# Editing a minibinder against a Bacillaceae single-stranded DNA-binding protein

The target was a single-stranded DNA-binding protein from Bacillaceae.

Target sequence: MYYQSITLIGRTTSKANLRFISDGKAVANFILAINRDGSSNIADFIPCVIWEDKAKNFTNKFGKGSLVLIEGKLRSTQIQLEEGGTKNELQFEVHSFKQMEKPKPVTTNNKEE

Starting binder: GPEPEEAYGFFEFLNEPANGEGARYALAYMLRMARAMIRDVRRIAPNDPEMQRQKRRLRRQIERAKTPAEANRIQEEFQRAFDEYLERRRAAQ

The predicted pose of the binder on its target:
Amino acid sequence: MYYQSITLIGRTTSKANLRFISDGKAVANFILAINRDGSSNIADFIPCVIWEDKAKNFTNKFGKGSLVLIEGKLRSTQIQLEEGGTKNELQFEVHSFKQMEKPKPVTTNNKEE
Amino acid sequence: GPEPEEAYGFFEFLNEPANGEGARYALAYMLRMARAMIRDVRRIAPNDPEMQRQKRRLRRQIERAKTPAEANRIQEEFQRAFDEYLERRRAAQ
Repeated sequence: MYYQSITLIGRTTSKANLRFISDGKAVANFILAINRDGSSNIADFIPCVIWEDKAKNFTNKFGKGSLVLIEGKLRSTQIQLEEGGTKNELQFEVHSFKQMEKPKPVTTNNKEE
Repeated sequence: GPEPEEAYGFFEFLNEPANGEGARYALAYMLRMARAMIRDVRRIAPNDPEMQRQKRRLRRQIERAKTPAEANRIQEEFQRAFDEYLERRRAAQ
């Protein structure tokens, strides 16, 4: 018996890359940036994947820099390198998503709170 | 309520020196996904002259992209072209 329940809140670094693989199945890939803390300029960059109809819905709903809540599970996947060989990569498989409230934009990194 | 603020500095945040490794990773990841879109054109739109032109354009743009913002623009342009292809295909059916 195995279990994962993961919720992430962060900003997309770009609009999701929407692709149609074999048999017309849709897949979308994006990276979620999550600040490690509110006073740090360090973020974690989490590769995410969404399948099928949710991929189309997510890509249509969210553009670059969108603040989103996602729920899903970690998956280990093997990728082919262009130079040859393979590499293991963790991806967050998104099962559900929700638009978060738009925070007020920070016009500069020096803006105080 | 307060006035709406100007565009936020999210891409500026990504360029902070502490995030340099992360930003390079994000760029490489985005370009890898864009290269996958090139392979998709061969499978999905092998005989569409416009998509073949867009595929060649995308390949050149990937080679020159240096920032996540550039990669984002490249992807959005290509996605728009692909959406137009799907519209043409639907109308032809």

All structures and binding effects here were predicted rather than measured, and experiments might disagree.

## Step 1

F11H/A26L/R43F sent computed binding far down from the starting design, which stayed the running best. Binder Phe11 had rested on target Lys64, Ala26 had grazed target Ile31 and Phe45, and Arg43 had hydrogen-bonded to the target's Phe20 backbone. A phenylalanine side chain cannot make that bond, but the variant had no reliable placement, leaving the cause open.

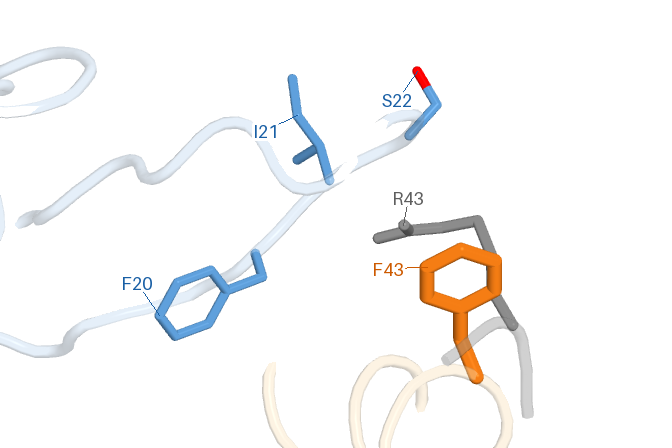
R43F near target Phe20, Ile21 and Ser22, with the old side chain gray, the new one orange and target residues blue. In every panel, a dashed line is a polar contact in that particular model; the text goes by what most predictions agree on, which may be fewer bonds.

## Step 2

F13I/R35Y/Q75L/Q79Y gave a large predicted loss. Binder Arg35 had formed a salt bridge with target Glu82, while Gln75 had hydrogen-bonded to target Asn17 and the backbone of Lys15 and Ala16. Removing those polar partners may have hurt, although the variant could not be docked convincingly and no edit was isolated.

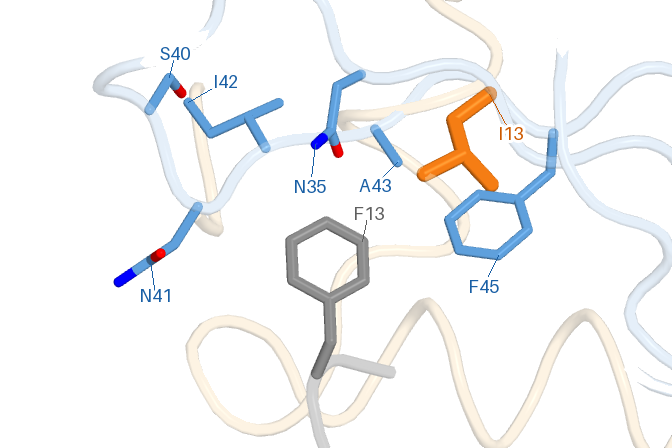
F13I, laid onto the earlier pose, near target Asn35, Asn41 and Ala43.

## Step 3

With N19R, computed binding went up, and the variant became the running best. In a binder loop, Asn19 had hydrogen-bonded to the backbone of target Asn41 and Ala43. The arginine found no lasting partner, but the binder shifted, and its Tyr8 paired backbone to backbone with those same residues and lay against target Phe45. The benefit therefore seemed to come indirectly, through the new seating.

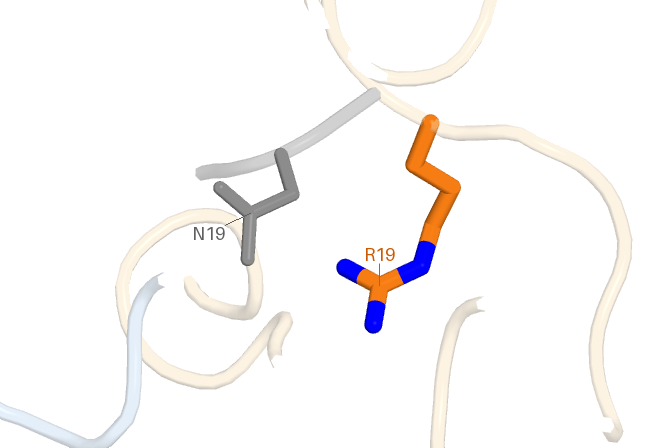
N19R, with the old binder laid onto the new pose and no target residue close enough to draw.

## Step 4

Computed binding fell sharply with E6D/A34L/Q75R. Binder Glu6 and Ala34 had only brushed the target, whereas Gln75 in helix 4 had bonded to the target's Lys15 backbone. A longer, positive arginine might fit poorly there, but no dependable complex emerged to confirm it.

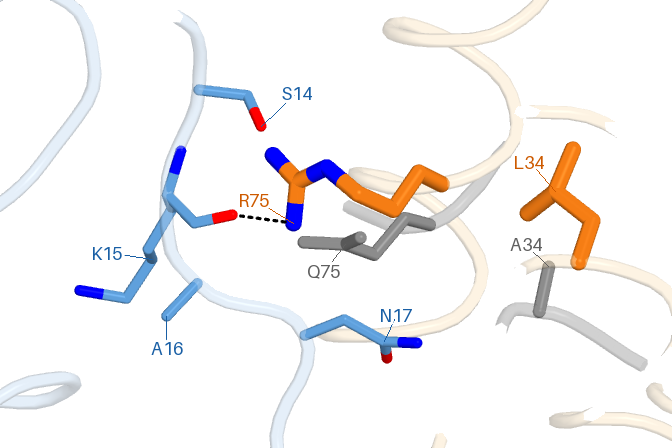
Q75R and A34L beside target Ser14 through Asn17.

## Step 5

E6D/G9D/D40S/Q75Y produced a large predicted loss, with no trustworthy pose. The edits removed the binder's Asp40 carboxylate, which had paired with target Arg19, and its Gln75 amide. They also put a charge at binder position 9, where glycine had sat close to target Ile42 and Phe45. Any of these could have contributed.

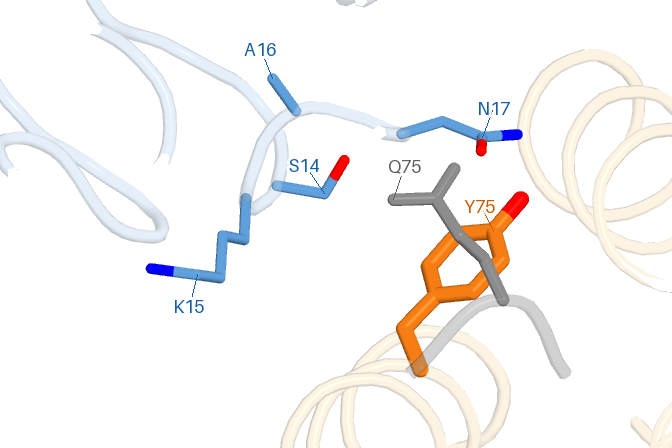
Q75Y beside target Ser14, Lys15, Ala16 and Asn17.

## Step 6

A large predicted loss followed A7V/Y29Q/I44L/L86Y. Binder Tyr29 in helix 2 had covered target Ile31 and Pro47 and hydrogen-bonded to target Asn29 and Gln91. In the shifted complex, the glutamine met only target Phe45. The binder's new Tyr86 reached target Arg19 and Phe20, but perhaps could not make up for the missing ring at position 29.

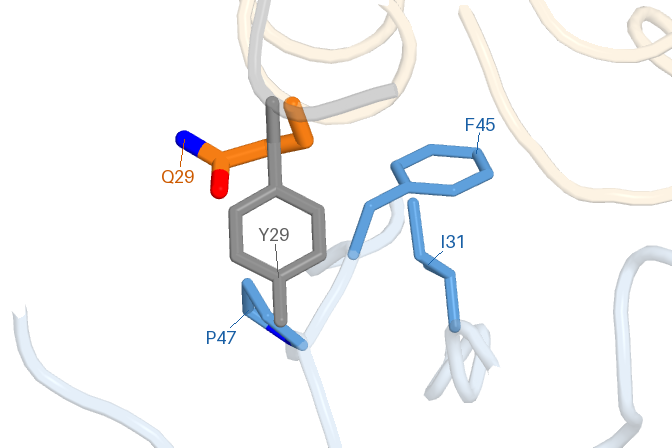
Y29Q near target Ile31, Phe45 and Pro47, with the old binder laid onto the new pose.

## Step 7

G22D alone drove computed binding far down. Binder Gly22 in helix 2 had made glancing contact with target Phe45, and the variant had no credible docking. The position may lack room for a side chain, or a carboxylate may be costly beside that nonpolar ring.

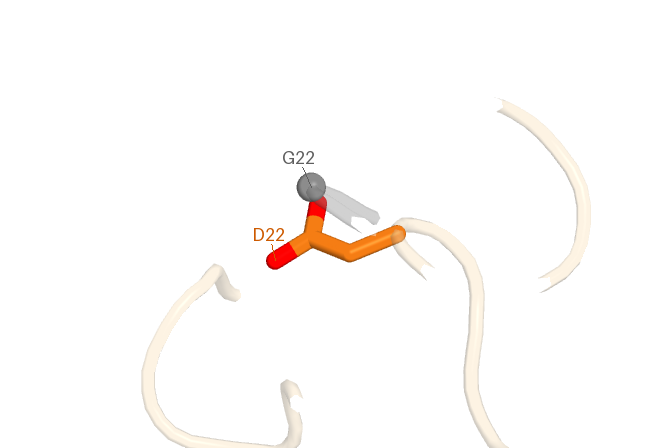
G22D, with no target residue near enough to be shown.

## Step 8

Y8W/F13L/A34G/L86M brought a steep predicted loss and left the placement uncertain. Binder Tyr8 and Phe13 in helix 1 had both leaned on target Phe45. Resizing them could have spoiled that fit, while a flexible glycine at position 34 could have loosened helix 2.

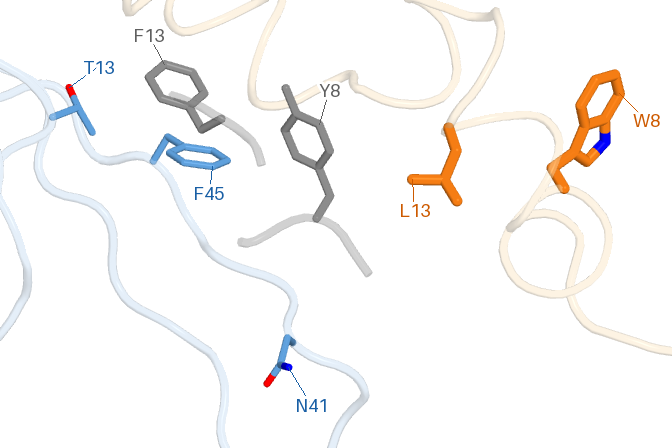
Y8W and F13L, laid onto the earlier pose, near target Thr13, Asn41 and Phe45.

## Step 9

On its own, M30F caused a large predicted loss. Binder Met30 in helix 2 had nestled against target Ile31. Methionine can bend into spaces that a rigid ring cannot, so crowding was a plausible cause, though the variant gave no reliable complex to inspect.

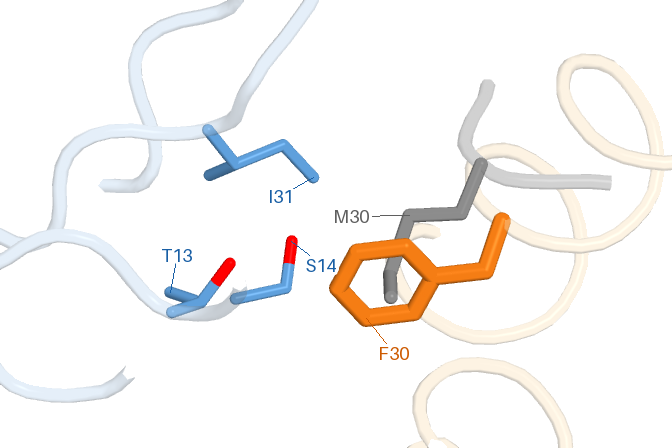
M30F near target Thr13, Ser14 and Ile31.

## Step 10

A34L/A36L/A69S/N72D yielded a predicted gain and joined N19R in the running best. In binder helix 4, Ser69 made a hydrogen bond to target Lys64 that alanine could not offer. Asp72 stayed against target Ser14 and bonded to the backbone of target Lys15 instead of Thr13. In helix 2, Leu36 presented a larger nonpolar surface to target Arg19, while Leu34 remained marginal. The polar changes beside two lysines looked favorable, but credit could not be divided.

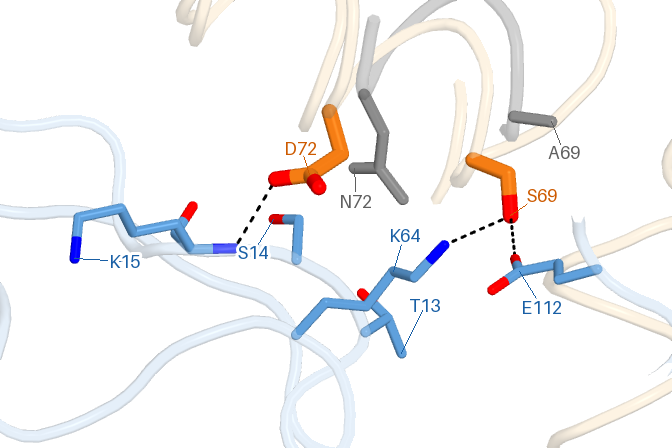
N72D and A69S near target Thr13, Ser14, Lys15 and Lys64.

## Step 11

Computed binding dropped steeply with L14F. Binder Leu14 had touched both Thr13 and Lys64 on the target, but phenylalanine kept only Lys64. Binder Asp72 gained a salt bridge to that lysine, while Ser69 lost its bond to it, and Ala23 and Met30 came away from target Phe45 and Ile31. The larger ring apparently disturbed packing beyond its own site.

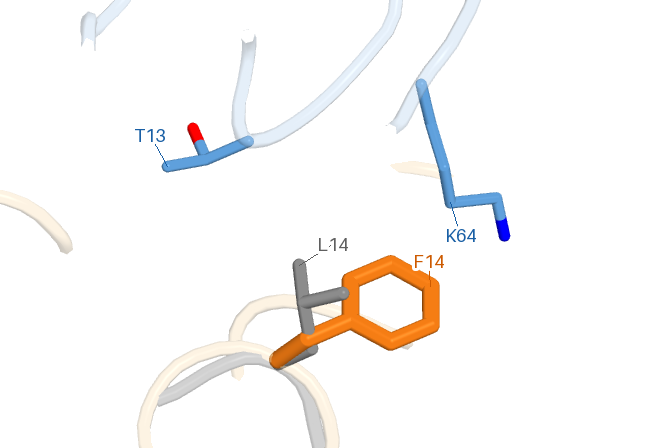
L14F beside target Thr13 and Lys64.

## Step 12

F10W/M30F/D40N/Q79L led to a large predicted loss, without a convincing pose. M30F had already been damaging alone, making it a likely contributor. The set also enlarged binder Phe10, which had sat against target Thr13 and Ala33, and neutralized the binder's Asp40 opposite target Arg19.

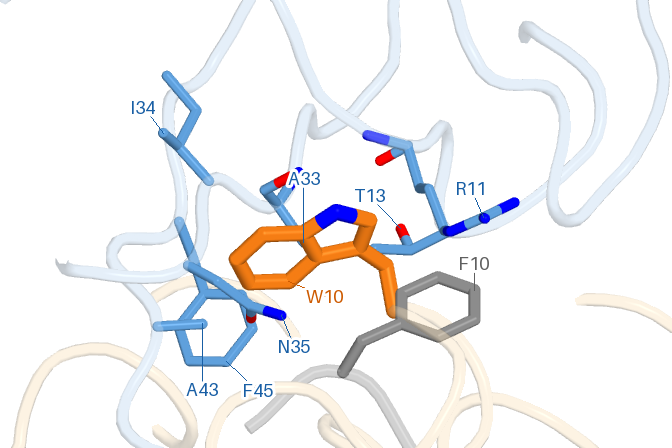
F10W, laid onto the earlier pose, near target Arg11, Thr13, Ala33 and Phe45.

## Step 13

Y25F/Y29H/L36F/D72V lowered computed binding. Lacking a hydroxyl, binder Phe25 lost the hydrogen bond to target Glu89. The smaller His29 retained target Pro47 and Gln91 but no longer reached Asn29, Ile31 or Glu89. Binder Val72 gave up the bond to the target's Lys15 backbone, while Phe36 stayed on target Arg19. Several weakened contacts may have added up.

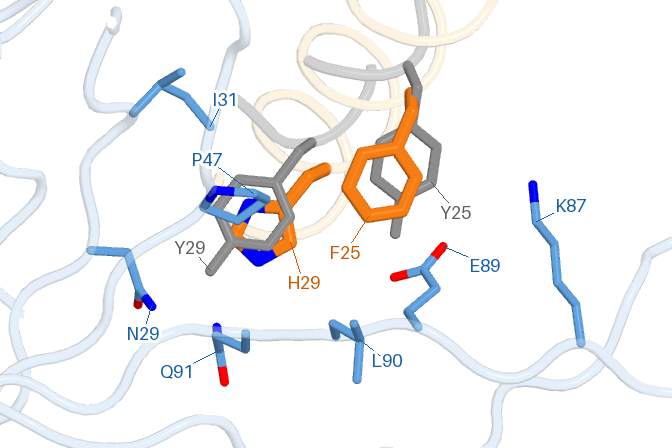
Y29H and Y25F near target Asn29, Ile31, Pro47, Glu89 and Gln91.

## Step 14

For E5D/A23S/L36E/S69P, the predicted loss was large and the docking unresolved. Binder Ala23 and Leu36 had supplied nonpolar contact with target Phe45 and Arg19, and both became polar. Proline removed the binder's Ser69 hydroxyl, a partner of target Lys64. Even a possible charge pair between Glu36 and target Arg19 did not rescue the set.

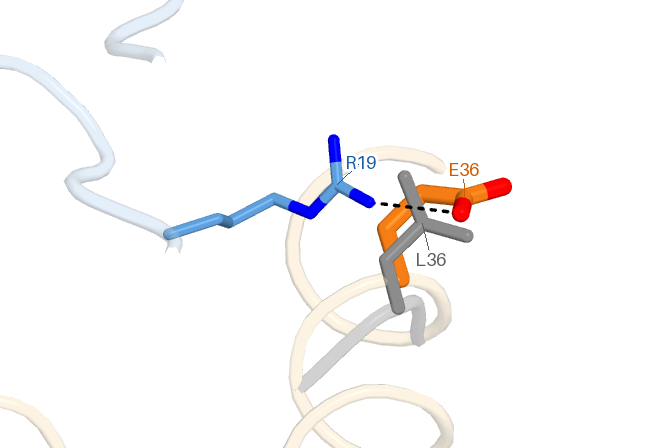
L36E beside target Arg19.

## Step 15

Computed binding rose with A26V/M33Q/M37N, and all three edits were carried into the running best. Binder Val26 kept alanine's contacts with target Ile31 and Phe45 and also reached Thr13. Further along helix 2, Gln33 remained against target Asn17 and Asn29, and Asn37 traded packing on target Arg19 for a hydrogen bond to Asn17.

Binder Tyr25 settled onto target Ile31 and Phase45, giving up its bond to Glu89. Together, the edits may have filled the nonpolar patch better while matching amides to the neighboring asparagines.

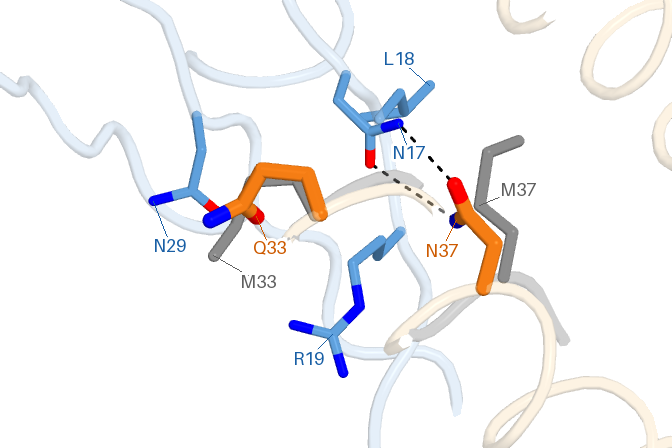
M33Q and M37N near target Asn17, Leu18, Arg19 and Asn29.

## Step 16

F10H/F11Y/L14T/Y29D resulted in a predicted loss. The binder moved, with His10 and Thr14 no longer covering target Thr13, and Tyr11 meeting target Phe45 instead of Lys64 and Gly65. Binder Asp29 kept target Ile31 but lost Phe30 and Pro47. These more polar side chains probably suited the surface less well than the rings and leucine they replaced.

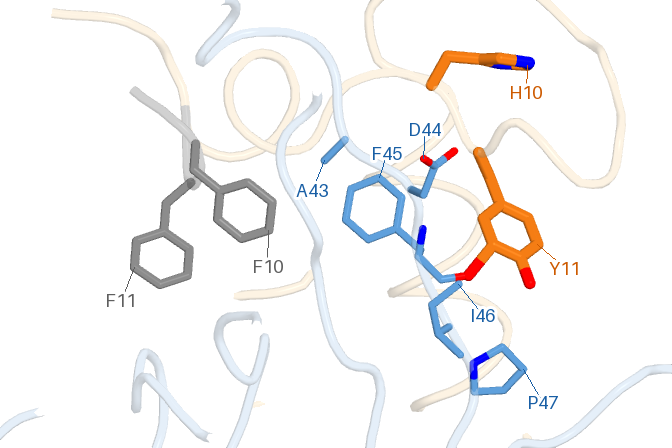
F10H and F11Y near target Ala43, Phe45 and Pro47, with the old binder laid onto the new pose.

## Step 17

E6L/R32M/L36Y/D72E took computed binding far down. Binder Arg32 had lain against target Ile79 and formed a salt bridge with Glu89, and methionine only skimmed both. Binder Glu72 left target Ser14 and Lys15 to pair with Lys64, which lost its bond to binder Ser69. As in step 11, a new salt bridge to that lysine accompanied a loss, suggesting that it was worth less than the contacts surrendered.

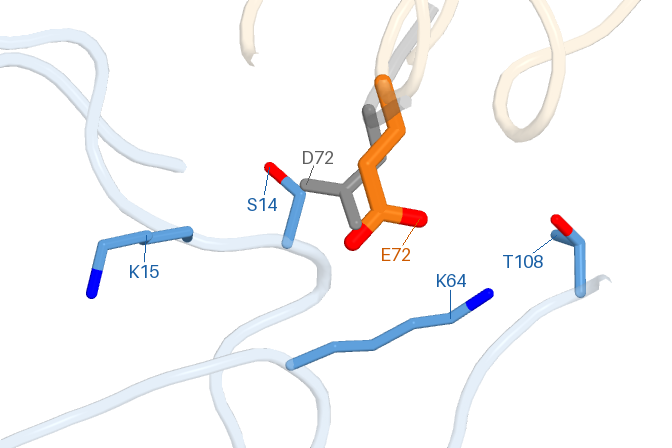
D72E near target Ser14, Lys15 and Lys64.

## Step 18

With Y8F/D40S/Q75Y, computed binding went down. Binder Ser40 bonded to the target's Phe20 backbone in place of the salt bridge with Arg19. Binder Tyr75 reached the target's Leu18 backbone but lost glutamine's bonds to Lys15, Ala16 and Asn17. These exchanges appeared unfavorable overall, despite a new backbone bond between binder Phe8 and target Asn41.

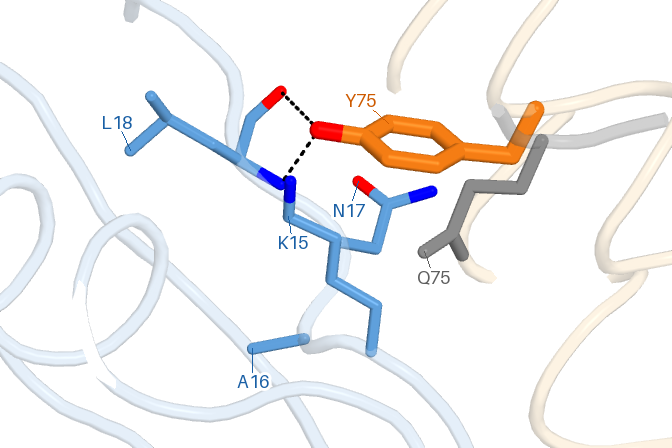
Q75Y beside target Lys15 through Leu18.

## The final design

The best design came from step 15 and carried N19R/A26V/M33Q/A34L/A36L/M37N/A69S/N72D. It showed a large predicted gain over the start, with a confidently modelled interface.

Final binder: GPEPEEAYGFFEFLNEPARGEGARYVLAYMLRQLRLNIRDVRRIAPNDPEMQRQKRRLRRQIERAKTPSEADRIQEEFQRAFDEYLERRRAAQ

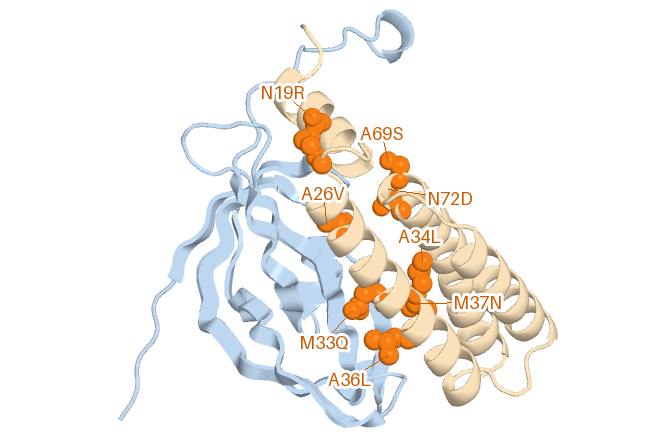
The final complex, with the target pale blue, the binder pale orange and side chains that differ from the start as orange spheres.

## What this target wants from a binder

The predictions favored closely fitted nonpolar side chains over target Thr13, Ile31, Phe45 and Pro47, supplied by binder Phe10, Leu14, Tyr25, Val26 and Tyr29. The clearest things to avoid, each tested alone, were phenylalanine at binder position 14 or 30 and aspartate at 22. Arginine was preferred to asparagine at binder position 19, apparently through a change in pose.

Elsewhere the evidence came from combined edits and was less certain. The predictions favored complementary charges, with binder Arg32 facing target Glu89, and binder Asp40 facing target Arg19 alongside nonpolar Leu36. Along target Ser14 to Asn17, they favored polar partners: amides at binder positions 33, 37 and 75 and a short aspartate at 72, with Ser69 nearby bonding to target Lys64. Every set that replaced binder Tyr29, Asp40 or Gln75 lowered computed binding, so those side chains appeared especially worth keeping.